Side-chain changes in a nanobody designed against a DUF3107 protein

The target was a DUF3107 domain-containing protein from Actinomycetes: MEIRIGIQHSPREIVIESEEKADALLERLSGAIADGTPVSLVDDKGRTVLIPGEKVAYAEVSTEEPRRVGFLG

The starting binder was a nanobody (VHH) of 125 residues: EVQLVESGGGLVQAGGSLRLFCAASGFTVSSATIAWLRQAPGKRREWVAYIESDGSTRYADSVRDRFTISRDNAKNTVSLQMNSLKPEDTAIYFCAAIVITPDYYENTLRLRLHWGQGTQVTVSS

Modelled complex:
Amino acid sequence: MEIRIGIQHSPREIVIESEEKADALLERLSGAIADGTPVSLVDDKGRTVLIPGEKVAYAEVSTEEPRRVGFLG
Amino acid sequence: EVQLVESGGGLVQAGGSLRLFCAASGFTVSSATIAWLRQAPGKRREWVAYIESDGSTRYADSVRDRFTISRDNAKNTVSLQMNSLKPEDTAIYFCAAIVITPDYYENTLRLRLHWGQGTQVTVSS
Repeated sequence: MEIRIGIQHSPREIVIESEEKADALLERLSGAIADGTPVSLVDDKGRTVLIPGEKVAYAEVSTEEPRRVGFLG
Repeated sequence: EVQLVESGGGLVQAGGSLRLFCAASGFTVSSATIAWLRQAPGKRREWVAYIESDGSTRYADSVRDRFTISRDNAKNTVSLQMNSLKPEDTAIYFCAAIVITPDYYENTLRLRLHWGQGTQVTVSS
């Protein structure tokens, strides 16, 4: 499952492939954003990404399988 | 359009009580995480309490057992009851909403953070 995290005052997104369920991930992220604490995400290669909750502007989680791009320009 | 409007701030003596309200429009408070944060003069903004969509609540250690966050789904409001107020509770109090919406066109869930303008609480000694 792909998650995209927008960081305040930054045009760059953090993109992570996670095996966590969407509802559980968004609940954890919401709590960390609410109290301004770091949230730890583990990607599909076992790497830990630490995201400061106080810096999060938005997040977007895919609810389907990753798309295969065939003919997009 | 999502909007949050805080009210209920004012001047109160130490040991007194106030109740803050956060009125929401453009979303249902029961479907979001709603937080209260505060910023005292010259200090960084700090969280105070939050209530999750399932009704679970969390409090900062400094306000535990003195403050109570609650939700009124019929009025679409969240409130913060503040008891046993201390001068160190003096701050601008902000309501924030973490709203998750589906995008059926892109098959995604989108989390966005929204803020109110804040309401001043002043606790005199």

The site combined a target helix, which presented Leu26, Leu29, Ile33 and Ala34 among the acidic Asp23, Glu27 and Asp35, with a strand running from Ala57 to Ser62. The binder's CDR3 loop lay along that strand and the loop after it, with Asn107, Leu109 and Leu111 making backbone hydrogen bonds to target Thr63, Val61 and Ala59, respectively. Nonpolar CDR3 side chains covered the helix, joined by framework Trp47 and CDR2 Tyr50.

Residues are numbered sequentially along each chain, without an antibody numbering scheme. Nothing was tested at the bench, so every structure and every effect on binding here is a computed prediction.

1. Binding to the target under Ile98Met was predicted to be severely impaired. In the starting design, this CDR3 isoleucine rested against Ser30, Ile33 and Ala34 of the target helix, whereas the methionine candidate could not be placed with confidence. Methionine is also nonpolar, which suggested that the compact, branched shape of isoleucine mattered as well as its hydrophobicity. The starting design remained the running best.

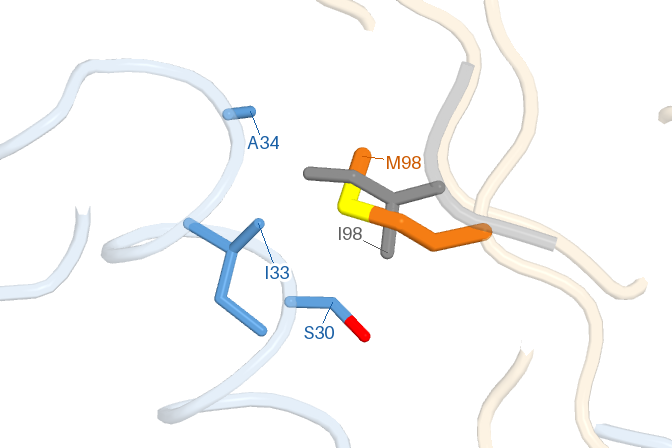
Ile98Met beside target Ser30, Ile33 and Ala34, with the old side chain in gray, the new one in orange and target residues in blue. The close-ups each come from a single predicted structure, whose polar contacts are dashed; a bond that most other predictions lack is treated as absent in the text.

2. The Leu113Tyr candidate had decreased predicted affinity relative to the running best. Binder Leu113 had touched target Ile33, but with tyrosine no reliable bound arrangement emerged. A larger ring with a polar hydroxyl may have fitted this nonpolar patch poorly, and leucine stayed.

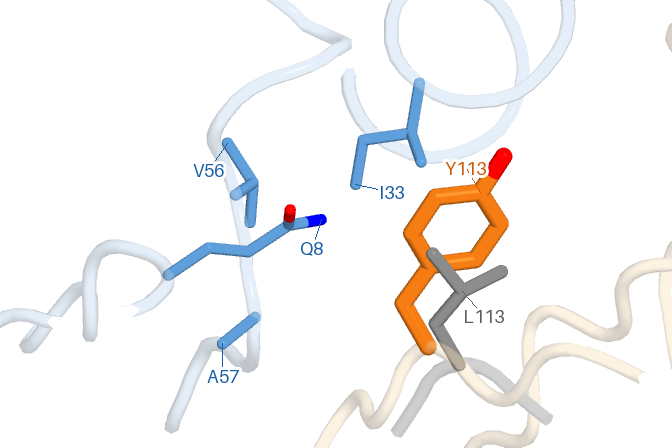
Leu113Tyr with target Gln8, Ile33, Val56 and Ala57.

3. Leu109Arg in the binder, when compared with the running best, produced about equivalent predicted binding. Arginine kept leucine's contacts with target Leu26 and Thr63 and its backbone bond to Val61, and added a salt bridge to Asp23. Elsewhere, binder Thr108 gained a hydrogen bond to target Glu60, while binder Leu111 lost contact with target Leu29. The new charge pair came with no clear net benefit, and the change was not kept.

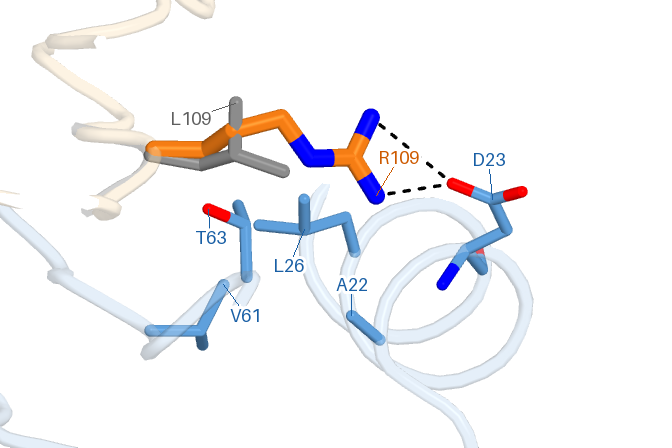
Leu109Arg among target Asp23, Leu26, Val61 and Thr63.

4. Modelled binding under Asn107Gly was impaired. The asparagine had made backbone hydrogen bonds with target Thr63, and had both touched and hydrogen-bonded to Glu64. With glycine, the binder's position became uncertain. Glycine can form backbone bonds too, but its flexibility may have loosened this part of CDR3, and it was set aside.

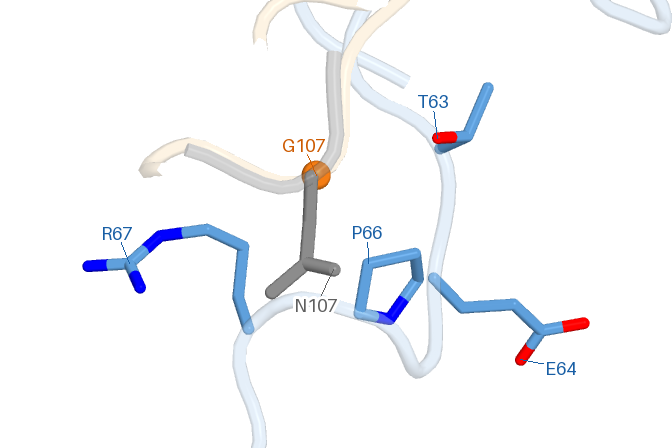
Asn107Gly near target Thr63, Glu64, Pro66 and Arg67.

5. The Tyr105His candidate roughly matched the running best in predicted affinity. Neither ring at this CDR3 position made a lasting contact with the target, which probably explained the tolerance. Binder Ala35 lost its contact with target Ala34 at no evident cost. Tyrosine was retained.

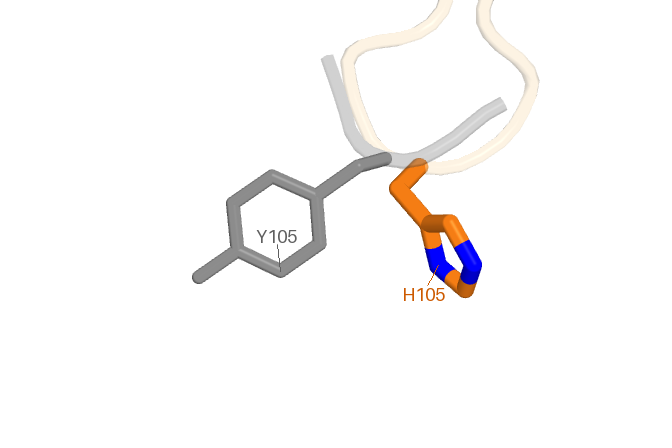
Tyr105His, with no target residue close enough to be drawn.

6. Asn107Gln, compared with the running best, gave much the same computed binding. Glutamine preserved the backbone bonds with target Thr63, gave up the Glu64 contacts and lay against Pro66 instead. Taken with the glycine result, this suggested that a well-held backbone mattered more here than the bond to Glu64. Asparagine stayed.

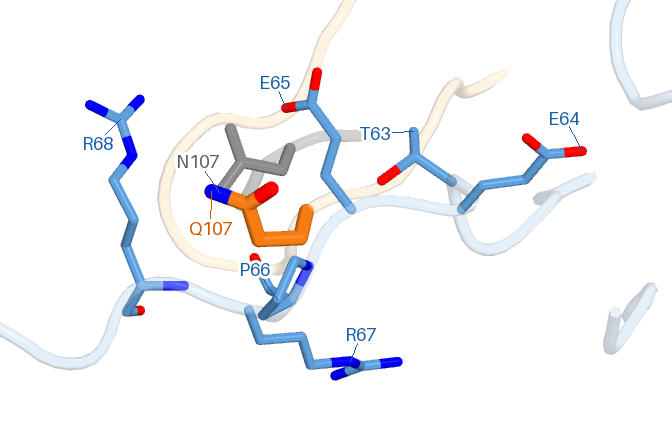
Asn107Gln alongside target residues Thr63 through Arg68.

7. Binding under Ile98Asn was predicted to be greatly impaired. Isoleucine's packing against target Ser30, Ile33 and Ala34 gave way to a complex too uncertain to interpret. A polar amide was probably a poor partner for this largely nonpolar surface, although methionine had already suggested that hydrophobicity alone was not enough. The change was dropped.

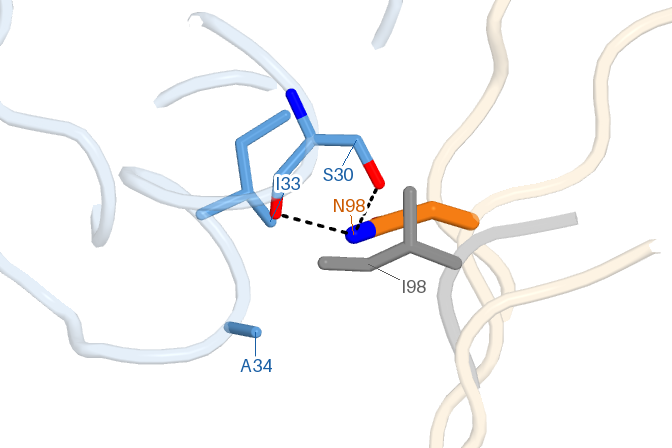
Ile98Asn beside target Ser30, Ile33 and Ala34.

8. The Glu52Tyr candidate showed sharply decreased predicted affinity relative to the running best. Binder Glu52, in CDR2, had sat close to target Glu27, bringing like charges together. Tyrosine removed one charge, yet no dependable docking was found. Its bulky ring may have cost more than any relief from repulsion, so the starting design remained the running best.

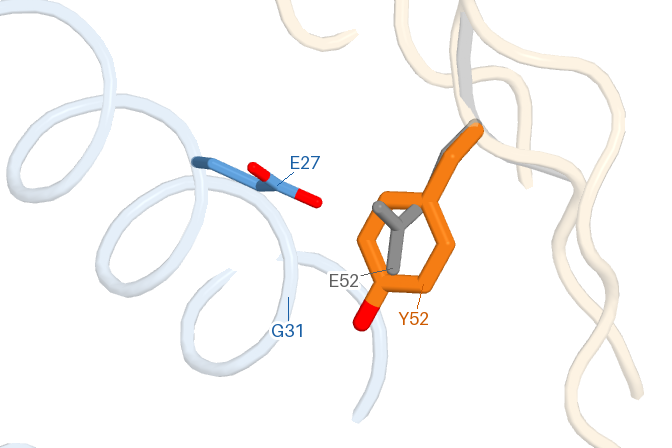
Glu52Tyr laid onto the earlier design's pose, with target Glu27 and Gly31.

9. Glu106Leu, set against the running best, produced roughly equivalent predicted binding. Neither residue at this CDR3 position engaged the target steadily, though binder Thr108 gained a hydrogen bond to target Glu60. Even exchanging an acid for a hydrocarbon seemed to matter little here, and the change was not adopted.

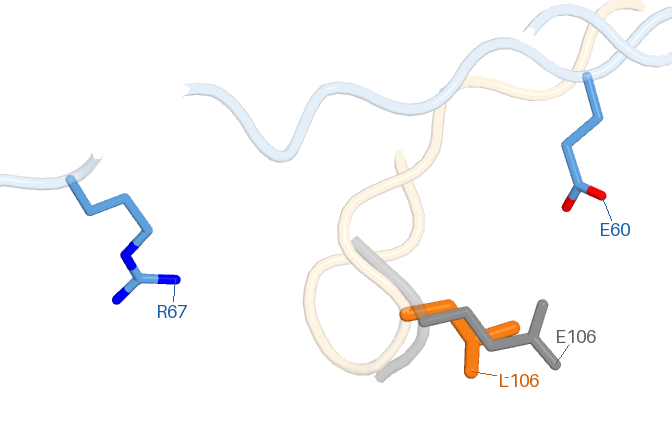
Glu106Leu with target Glu60 and Arg67.

10. Predicted binding under Leu109Lys was improved. Lysine retained leucine's packing against target Leu26 and Thr63 and the backbone bond to Val61, while forming a salt bridge with Asp23. Binder Arg110 also came against target Tyr58. A hydrocarbon stem with a positive tip suits a nonpolar patch bordered by an acid. However, arginine had made the same bridge without a gain, so lysine's slimmer tip, or the survival of binder Leu111's contact with target Leu29, may have made the difference. This candidate became the running best.

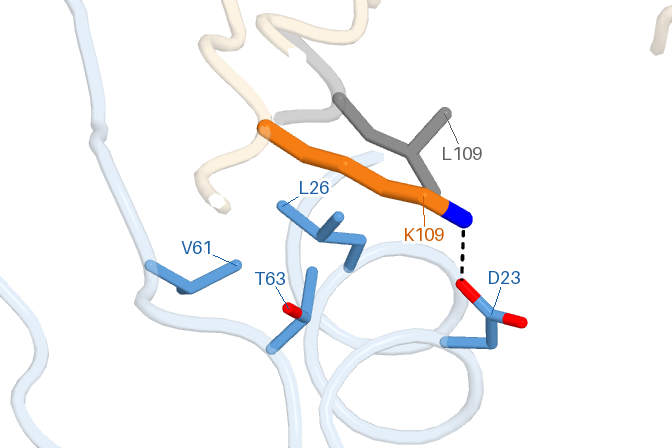
Leu109Lys among target Asp23, Leu26, Val61 and Thr63.

11. The Thr108Ile candidate had increased predicted affinity relative to the running best. Both residues lay against Glu60 and Val61 of the target strand. Binder Arg110 shifted its packing from target Tyr58 to Glu60, and binder Ala35 lost contact with target Ala34. Isoleucine keeps threonine's strand-favoring beta branch and offers more nonpolar surface, which may have improved the fit. The change was carried forward with Lys109.

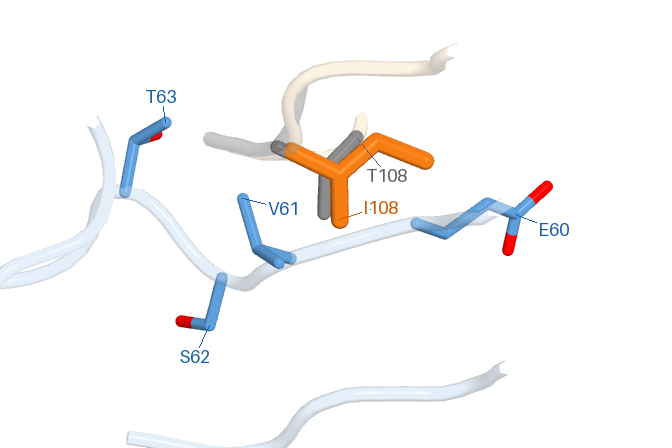
Thr108Ile alongside target Glu60, Val61, Ser62 and Thr63.

12. Thr33Lys in the binder, compared with the running best, produced looser predicted binding. This CDR1 threonine had only grazed target Ser30 and Ala34. Lysine pressed against both, and binder Leu111 also reached target Ser30. The added contacts did not explain the loss, though placing a charge there without an acidic partner may have been costly. Threonine stayed.

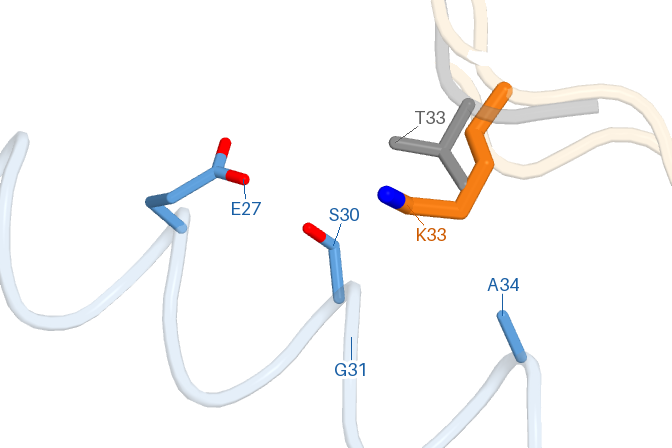
Thr33Lys near target Glu27, Ser30, Gly31 and Ala34.

13. Computed binding under Ile108Val was essentially preserved. Valine, also beta-branched and nonpolar, kept the contacts with target Glu60 and Val61. Binder Tyr50 gained contact with target Gly31, while binder Glu106 came near the like charge of target Glu60. The shorter side chain appeared adequate in this setting, but the running best kept isoleucine.

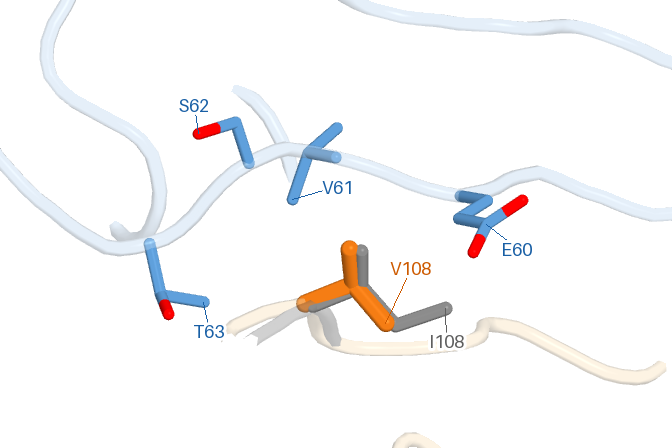
Ile108Val alongside target Glu60, Val61, Ser62 and Thr63.

14. The Arg112Lys candidate had decreased predicted affinity relative to the running best. This CDR3 arginine had brushed target Tyr58 and Glu60, whereas lysine brushed Ala57 and Tyr58, and binder Ala35 regained contact with target Ala34. Such light contacts explained little, but arginine's longer reach and broad charged group may have served better near Glu60. Arginine was retained.

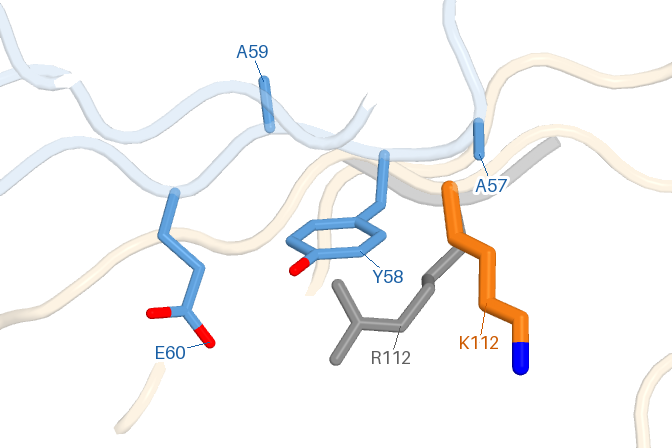
Arg112Lys beside target Ala57, Tyr58, Ala59 and Glu60.

15. Glu52Ala, when compared with the running best, produced tighter predicted binding. Alanine removed the negative charge beside target Glu27 and made no persistent contact of its own. Binder Tyr50 gained packing against target Gly31, while the salt bridge between binder Arg44 and target Glu54 disappeared. Given the tyrosine result, the likely benefit was relief from repulsion without added bulk. Ala52 joined Ile108 and Lys109 in the running best.

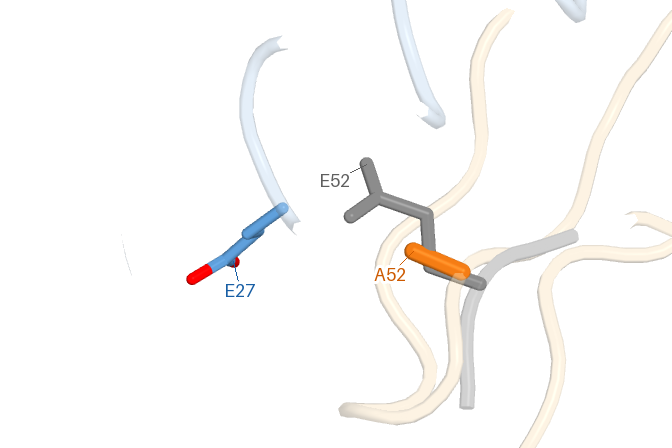
Glu52Ala with target Glu27.

16. Binding under Ile108Val, now in the design carrying Ala52, was predicted to be severely impaired. Valine still touched target Glu60 but met Ser62 in place of Val61, and binder Arg112 lost its packing against target Tyr58. This hinted at a shift along the strand, although the contacts did not reveal why a previously neutral change now cost so much. Tolerance in one background evidently need not transfer to another, and isoleucine stayed.

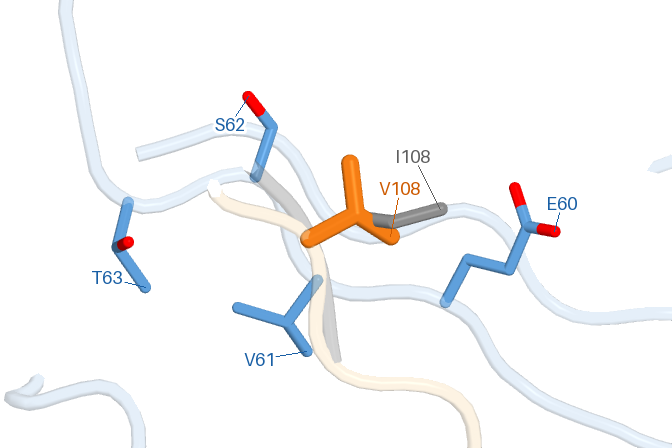
Ile108Val with target Glu60, Val61, Ser62 and Thr63.

The best design overall carried Glu52Ala, Thr108Ile and Leu109Lys. Its interface was modelled with confidence, and its predicted binding was far better than that of the starting design.

Its sequence was: EVQLVESGGGLVQAGGSLRLFCAASGFTVSSATIAWLRQAPGKRREWVAYIASDGSTRYADSVRDRFTISRDNAKNTVSLQMNSLKPEDTAIYFCAAIVITPDYYENIKRLRLHWGQGTQVTVSS

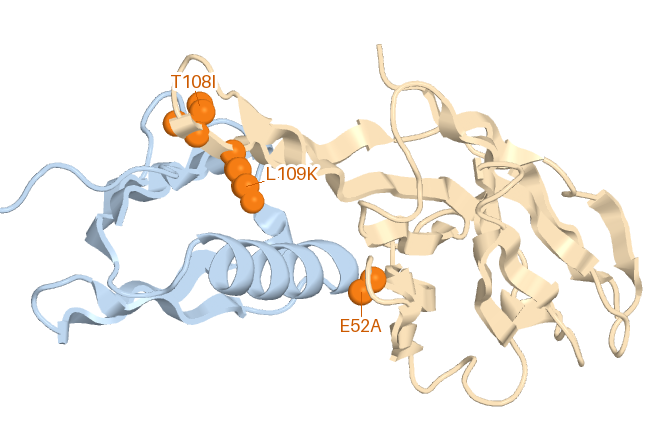
The whole final complex, with the target in pale blue, the binder in pale orange and the side chains changed by Glu52Ala, Thr108Ile and Leu109Lys as orange spheres.

For this target, the predictions favored a CDR3 that paired its backbone with the target through positions 107, 109 and 111 and covered the helix with branched nonpolar side chains. Binder Ile98 and Leu113 were preferred to every replacement tried. Binder Ile100, Leu111, Trp47 and Tyr50 also met the helix, though they were never varied. Position 107 accepted either asparagine or glutamine, and isoleucine was the most dependable choice at 108.

Around that core, the predictions favored positive charges with acidic partners: binder Lys109 with target Asp23, binder Arg110 and Arg112 with target Glu60, and binder Arg58 with target Asp35. Position 52, facing target Glu27, did best with a small neutral side chain, while 105 and 106 tolerated the changes tried. The predictions argued against an acid or a bulky ring at 52, methionine or asparagine at 98, glycine at 107, tyrosine at 113, lysine at 33 or 112, and valine at 108 alongside Ala52.